The target was an MmcQ/YjbR family DNA-binding protein from Actinomadura.

Target sequence: MSREMVVLSRQQPDLAVLPELVASASGTDLKVGGPYVFDAQDRLLLHVREPVLVTVPGEVQRLLGLPIEEPVWWVELHAATDPAEAERIARHCADAFAAQHDGTVWSESGK

Starting minibinder sequence: NPKRPLSPEVQKLVLALMDQYFDAQARGKLTKEVIRSFREAAQALADEYDSETIDRFVRHFENSQ

Predicted structure:
Amino acid sequence: MSREMVVLSRQQPDLAVLPELVASASGTDLKVGGPYVFDAQDRLLLHVREPVLVTVPGEVQRLLGLPIEEPVWWVELHAATDPAEAERIARHCADAFAAQHDGTVWSESGK
Amino acid sequence: NPKRPLSPEVQKLVLALMDQYFDAQARGKLTKEVIRSFREAAQALADEYDSETIDRFVRHFENSQ
Repeated sequence: MSREMVVLSRQQPDLAVLPELVASASGTDLKVGGPYVFDAQDRLLLHVREPVLVTVPGEVQRLLGLPIEEPVWWVELHAATDPAEAERIARHCADAFAAQHDGTVWSESGK
Repeated sequence: NPKRPLSPEVQKLVLALMDQYFDAQARGKLTKEVIRSFREAAQALADEYDSETIDRFVRHFENSQ
């Protein structure tokens, strides 16, 4: 079962900034390979999916329950189910990614 | 034994393999045989191509046991 988070932003996100965000945000020695984040032991922690522009009015409210006005960029982050700390690291990365793009984070497990 | 540099096409294959692994983990489908298949595929790419990402993926299997 995946742990999903969504970053919603007005600014078009750029996955090329992921290494900088990971280095600055976590305080942990994380490694980035394309859209994937690994821990210091090279265990796979996080997949950042390709950004999608959501243009349909009301779609974010329908899917996530958030009163966010479209158009808005939608980036999914999927945390690995093992190791257990992957979700915490994914949350940290999502928060940093949102801050960089003046966005909001939605998470499956809570608010 | 110099390794080949990563072409855009091979890079897509590396990322597709990792995406398939991640999806299988999320669905609870990582049996020992499935994991071995992913490990062998990752190792084959790591043996032929110079890619830090695929090298990390190979080490993932070593360090997650």

All structures and binding outcomes described here were predicted by computation, and none was measured.

## Step 1: F22L and H60L

With F22L and H60L, the modelled interaction became much weaker. In the binder's first helix, Phe22 had rested against target Tyr36, Leu44, Leu46, His47, Ala79 and Ala80. In the third helix, His60 had touched target Arg43 and Leu44 and hydrogen-bonded to the Leu44 backbone. Leucine offers neither a broad ring nor a side-chain hydrogen bond, so either loss may have mattered. The variant could not be placed reliably, and the starting sequence remained the working design.

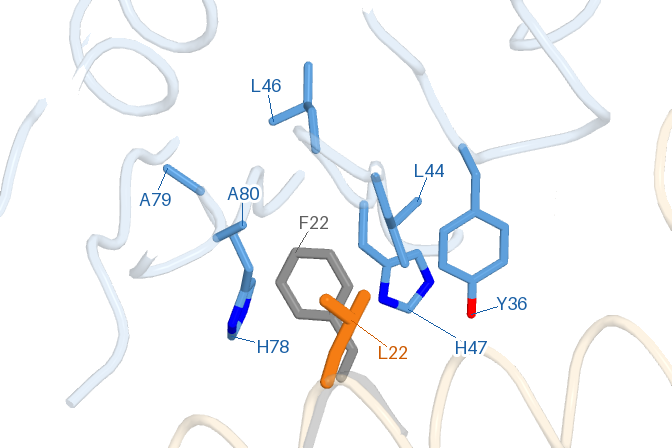
F22L overlaid on the earlier pose near target Tyr36, Leu44 and His47, with the old side chain gray, the new one orange and target residues blue. Here and below, any dashes link polar atoms that lie close in one sampled model; the text counts only contacts that most of the models share.

## Step 2: Q25E and N63R

Q25E with N63R came out behind in the prediction. Binder Gln25 had lain against target Ala80 and hydrogen-bonded to the Thr81 backbone, while binder Asn63 had bonded to the backbone of target Gln41. Both neutral amides became charged, but without a dependable pose neither edit could be singled out.

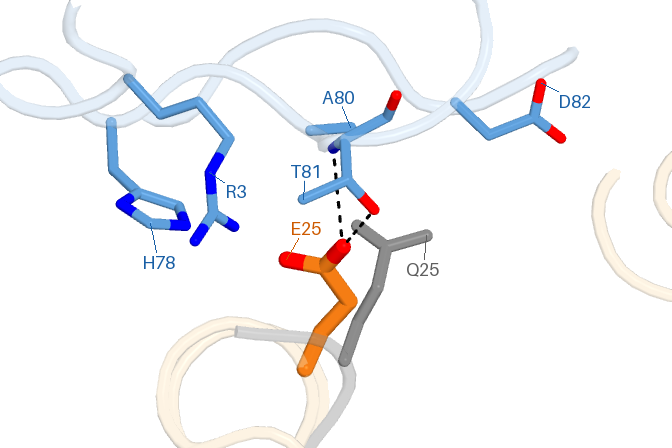
Q25E beside target Ala80, Thr81 and Asp82.

## Step 3: F22A and Q25E

Combining F22A with Q25E was predicted to be highly damaging. No clear binding arrangement emerged. Alanine removed the binder ring that had spanned target residues from Tyr36 to Ala80, plausibly leaving a gap, although the edit at position 25 prevented firm attribution.

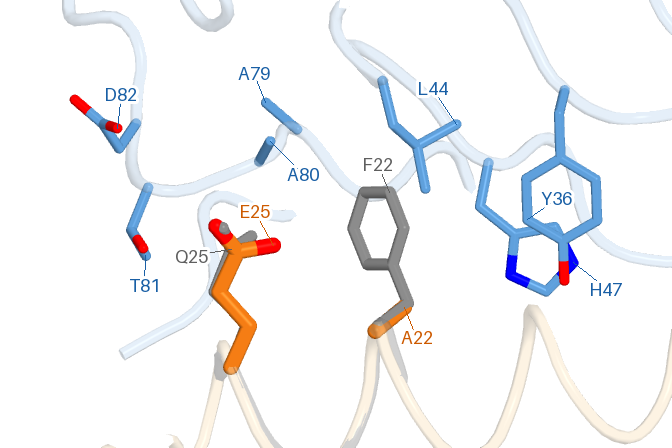
F22A and Q25E overlaid on the earlier pose near target Leu44, His47, Ala80 and Thr81.

## Step 4: D19E and D23Q

The edits D19E and D23Q left the design far behind in the prediction. Binder Asp19 had formed a salt bridge with target Arg49 and a hydrogen bond with Tyr36 involving backbone, whereas binder Asp23 had no consistent contact. Glutamate kept the charge but added length, perhaps fitting less well. The pose was too uncertain to tell.

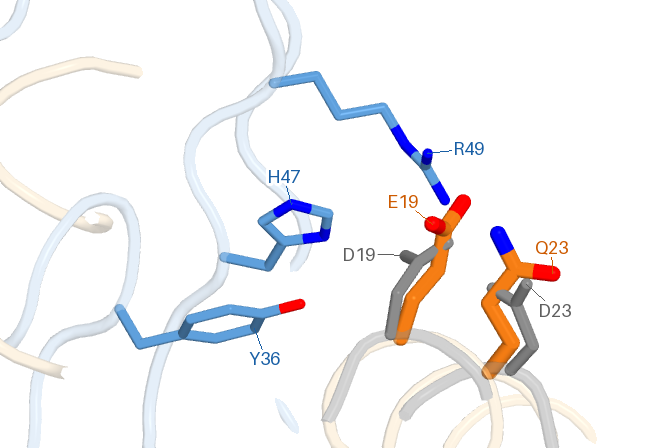
D19E and D23Q overlaid on the earlier pose near target Tyr36, His47 and Arg49.

## Step 5: Y21H and H60M

The modelled interaction weakened sharply with Y21H and H60M. Binder Tyr21 and His60 had both contacted target Leu44, from different helices. Histidine offers less nonpolar surface than tyrosine, and methionine cannot reproduce the His60 hydrogen bond. Either could have loosened the hold on Leu44, but the variant's position was unresolved.

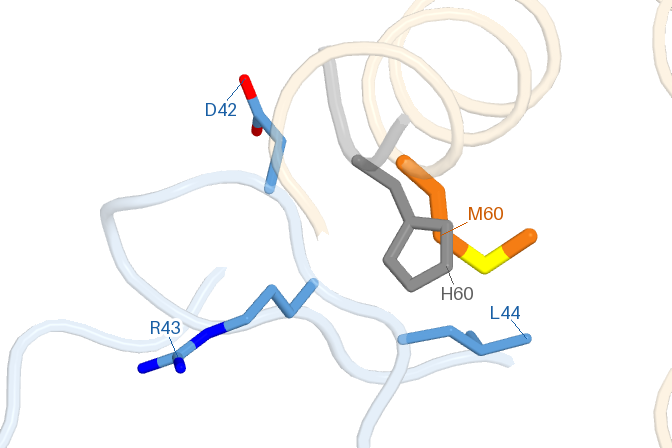
H60M beside target Asp42, Arg43 and Leu44.

## Step 6: D19L

On its own, D19L was predicted to be damaging. Leucine could not maintain the salt bridge to target Arg49, and no trustworthy pose was found. A bulky nonpolar group may have been a poor neighbour for that charged residue.

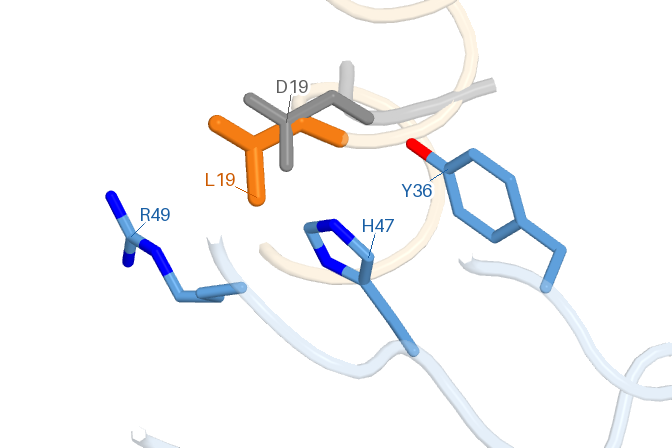
D19L beside target Tyr36, His47 and Arg49.

## Step 7: Q25A and S64N

Q25A together with S64N fell well behind in the prediction, with no settled pose. Alanine lacked the polar group with which binder Gln25 had reached the backbone of target Thr81. Binder Ser64 had only grazed target Arg43, making the lost hydrogen bond the likelier, though unproven, cause.

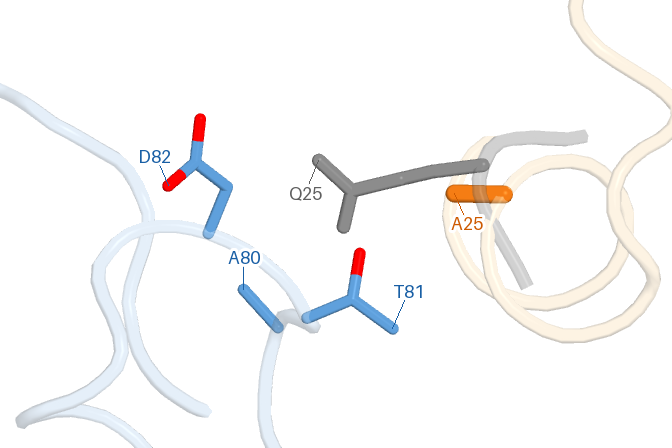
Q25A beside target Ala80, Thr81 and Asp82.

## Step 8: Q25E and F57L

With Q25E and F57L, the modelled interaction became stronger, and both edits entered the working design. Binder Glu25 hydrogen-bonded to target Thr81, in place of the glutamine's contacts with Ala80 and the Thr81 backbone. In the third helix, Leu57 lay against target Phe38, whereas Phe57 had touched Leu44. Binder Met18 lost contact with target Phe38, and binder Asp19 and Phe22 lost their links to Tyr36.

A carboxylate is a good acceptor for threonine, and the smaller leucine may have let the helices settle differently. Since Q25E had also appeared in two unfavourable pairs, it could not be credited alone.

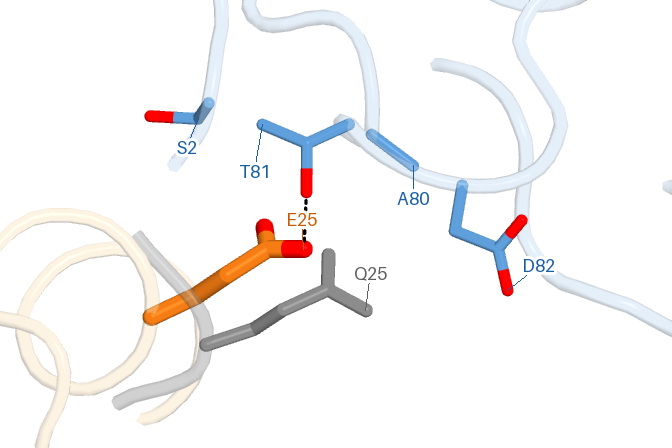
Q25E beside target Ser2, Ala80, Thr81 and Asp82.

## Step 9: A26G

A26G came out ahead in the prediction and was carried forward. Ala26, in the binder's first helix, had made no lasting target contact, while Gly26 brushed target Met1 and Ser2. Removing the methyl group may have made room for the target's N-terminus, although such faint contacts explained little.

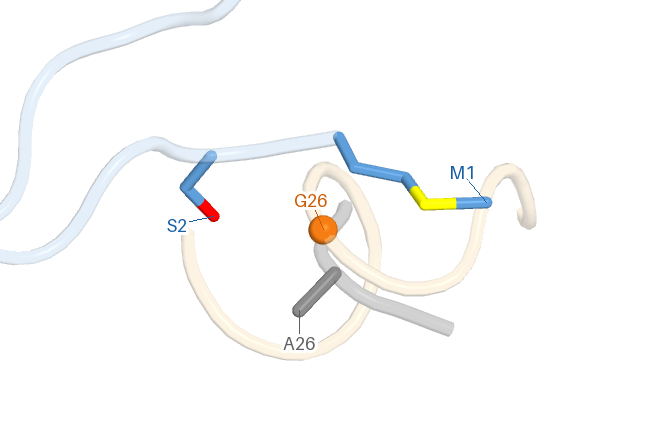
A26G beside target Met1 and Ser2.

## Step 10: M18Y

The edit M18Y was predicted to be severely damaging. Binder Met18 had lain against target Tyr36, and the tyrosine variant had no reliable placement. A large, rigid ring probably could not fit the space that flexible methionine had occupied.

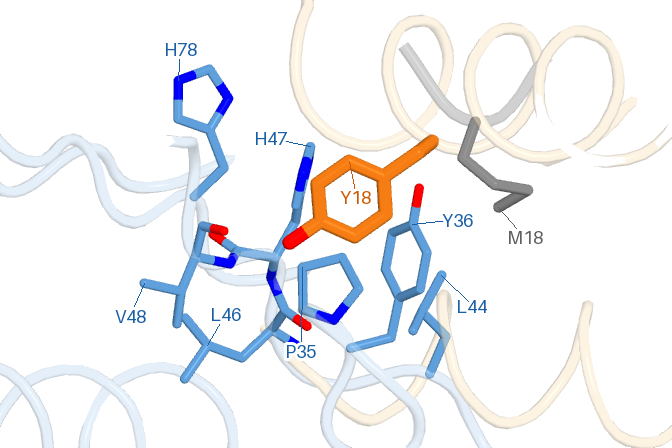
M18Y overlaid on the earlier pose near target Tyr36, Leu44 and His47.

## Step 11: R59S

R59S made the modelled interaction much weaker. Arg59, in the binder's third helix, had formed a salt bridge with Asp42 in a target loop. Ser59 still touched Asp42 but supplied no positive charge, and binder Leu15 also lost contact with target Tyr36. This single edit suggested that the charge pairing mattered more than contact alone.

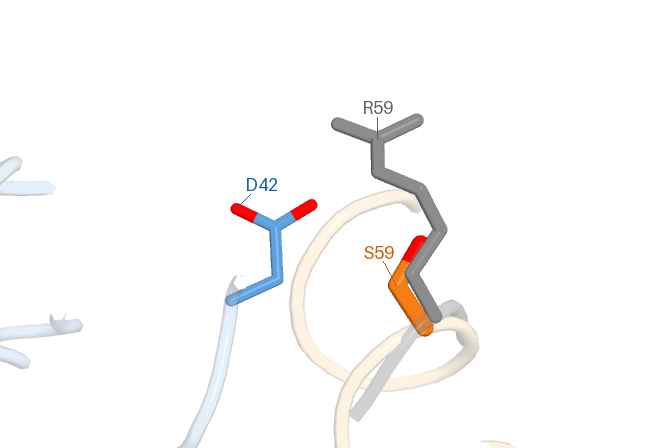
R59S beside target Asp42.

## Step 12: L15F and L57T

L15F and L57T together finished far behind in the prediction. Binder Leu15 had been positioned at target Tyr36, and binder Leu57 against target Phe38. Phenylalanine may have crowded the first site, while threonine offered the second less nonpolar surface. The uncertain pose left both explanations open.

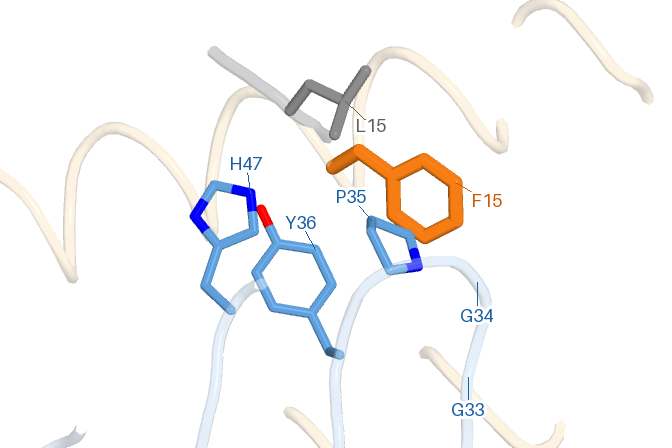
L15F beside target Pro35, Tyr36 and His47.

## Step 13: R56Q and R59Y

The pair R56Q and R59Y was predicted to be very damaging, and gave no dependable pose. Both binder arginines had formed salt bridges with target Asp42, and Arg56 had also lain along target Lys31 and Phe38. Two neutral replacements left the aspartate without either partner, consistent with the result for R59S.

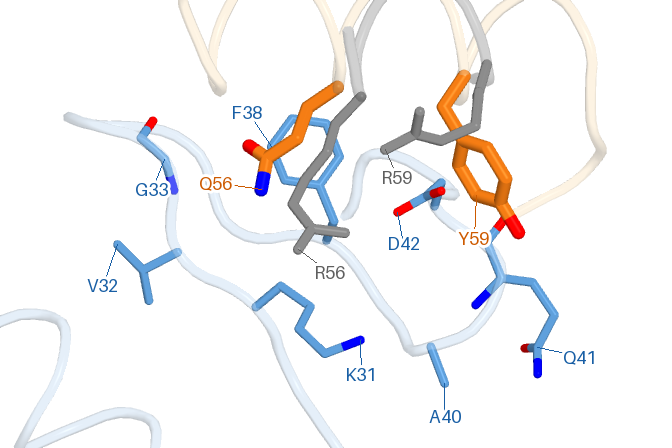
R56Q and R59Y overlaid on the earlier pose near target Lys31, Phe38 and Asp42.

## Step 14: L15A and R39K

L15A with R39K was predicted to be advantageous, and both joined the working design. Binder Leu15 had pressed against target Tyr36, whereas Ala15 only skimmed Tyr36 and His47. Binder Val14 now met Tyr36, and binder Phe22 gained contacts with target Ser2 and Ala79. Position 39, in the second helix, had no regular target contact before or after. The smaller residue at position 15 may have let the first helix sit closer, though its effect was not isolated.

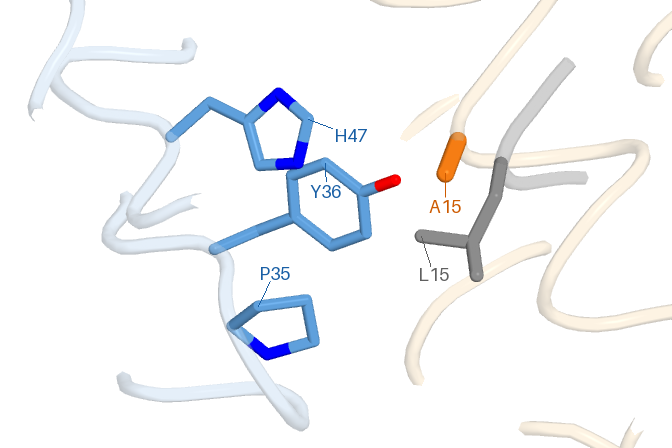
L15A beside target Pro35, Tyr36 and His47.

## Step 15: M18V and D19S

The modelled interaction grew stronger with M18V and D19S, and both were retained. Binder Val18 touched target Tyr36, Leu44 and His47, where methionine had reached only Tyr36. Binder Ser19 gave up the salt bridge to target Arg49, making only light contact with it and His47. Binder Thr53 gained target Phe38, while binder Phe22, Gly26 and Asn63 lost links to target Ser2, Met1 and Gln41, respectively.

Compact side chains may have improved the fit enough to outweigh these losses. The Arg49 salt bridge was evidently dispensable in this combination.

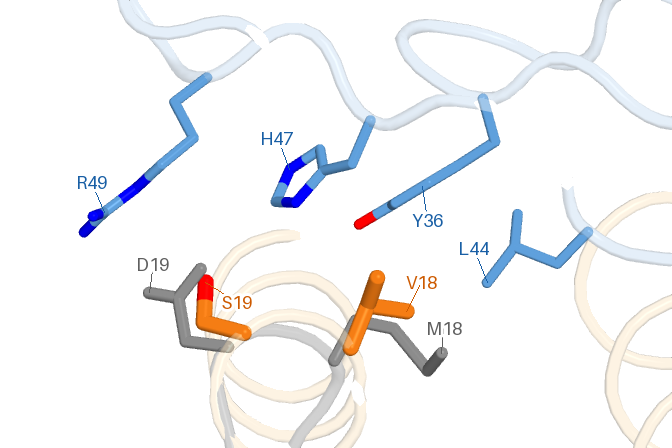
M18V and D19S beside target Tyr36, Leu44, His47 and Arg49.

## Step 16: N63Q

N63Q came out far behind in the prediction. Asn63, near the binder's C-terminus, had only grazed target Gln41, and the longer Gln63 grazed both Gln41 and Arg43. These marginal contacts did not explain so large a change.

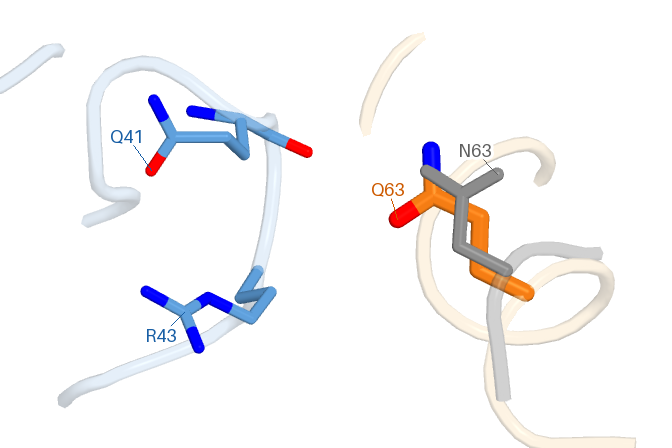
N63Q beside target Gln41 and Arg43.

## Step 17: R4L and N63Q

Pairing R4L with N63Q made the modelled interaction considerably weaker. Binder position 4, in a loop, made no steady target contact with either residue. Gln63 now hydrogen-bonded to the backbone of target Gln41, but binder Tyr21 lost target Leu44 and binder Glu25 lost both hydrogen bonds to target Thr81. One bond gained at the edge may have come at the expense of the first helix's contacts.

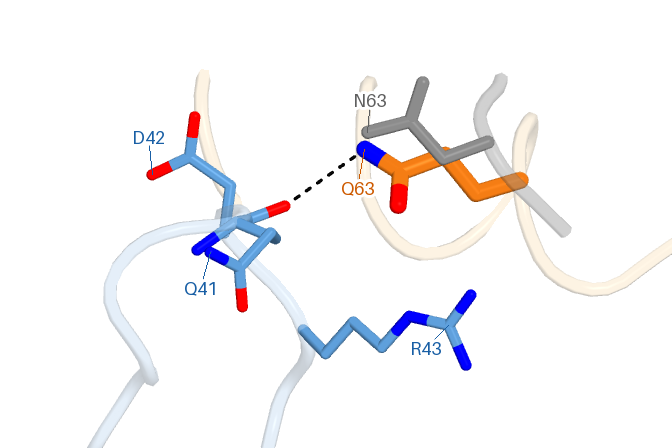
N63Q beside target Gln41, Asp42 and Arg43.

## Step 18: Y21G

Y21G was predicted to be deeply damaging, leaving no credible pose. Glycine removed the binder ring that had covered target Leu44 and may also have destabilised the first helix.

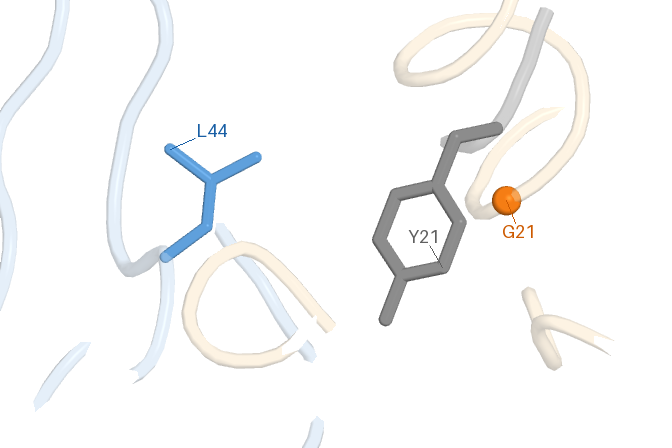
Y21G overlaid on the earlier pose near target Leu44.

## Step 19: Q11K and D55E

Q11K and D55E were predicted to be tolerated, with essentially no change, and were not carried forward. Binder position 11 only brushed target Tyr36 as either glutamine or lysine, and binder position 55 made no persistent contact. Both probably lay too far from the main interface to matter.

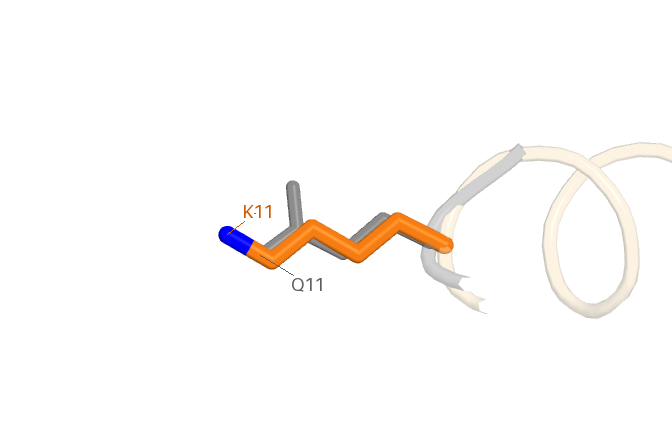
Q11K, with no target residue close enough to be drawn.

## The final design

The best design was that of step 15, carrying L15A, M18V, D19S, Q25E, A26G, R39K and F57L. It came out far ahead of the start in the prediction, with a confidently modelled interface.

Final sequence: NPKRPLSPEVQKLVAALVSQYFDAEGRGKLTKEVIRSFKEAAQALADEYDSETIDRLVRHFENSQ

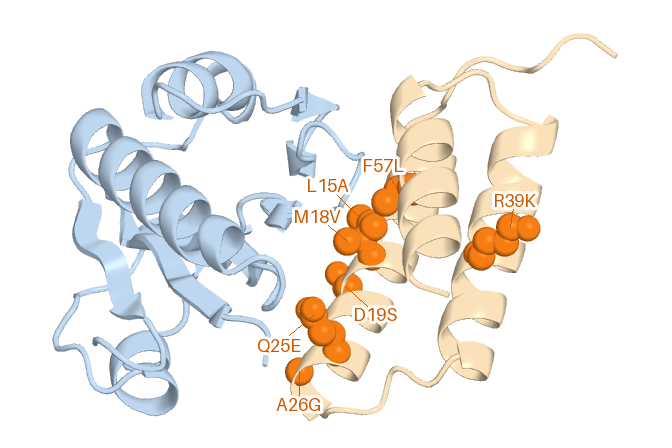
The final complex, with the target pale blue, the binder pale orange and side chains that differ from the start shown as orange spheres.

The predictions favoured a binder that covered target Tyr36, Phe38 and Leu44 with two helices. In the first, aromatic residues were preferred at Tyr21, against target Leu44, and at Phe22, against Leu44, His47 and His78 to Ala80. Near target Tyr36, compact residues were favoured: Val14, Ala15 and Val18, with Ser19 alongside. Binder Glu25 supplied hydrogen bonds to target Thr81, and glycine was preferred to alanine at position 26.

In the third helix, the predictions favoured positive charges at Arg56 and Arg59 for target Asp42, Leu57 against target Phe38 and Leu44, and His60 bonding to the Leu44 backbone. They argued against large rings at binder positions 15 and 18, smaller residues at 21 and 22, neutralising the arginines and lengthening Asn63. Several of these preferences rested on paired edits, and the clearest single-edit evidence supported keeping Tyr21, Gly26, Arg59 and Asn63 and avoiding tyrosine at position 18.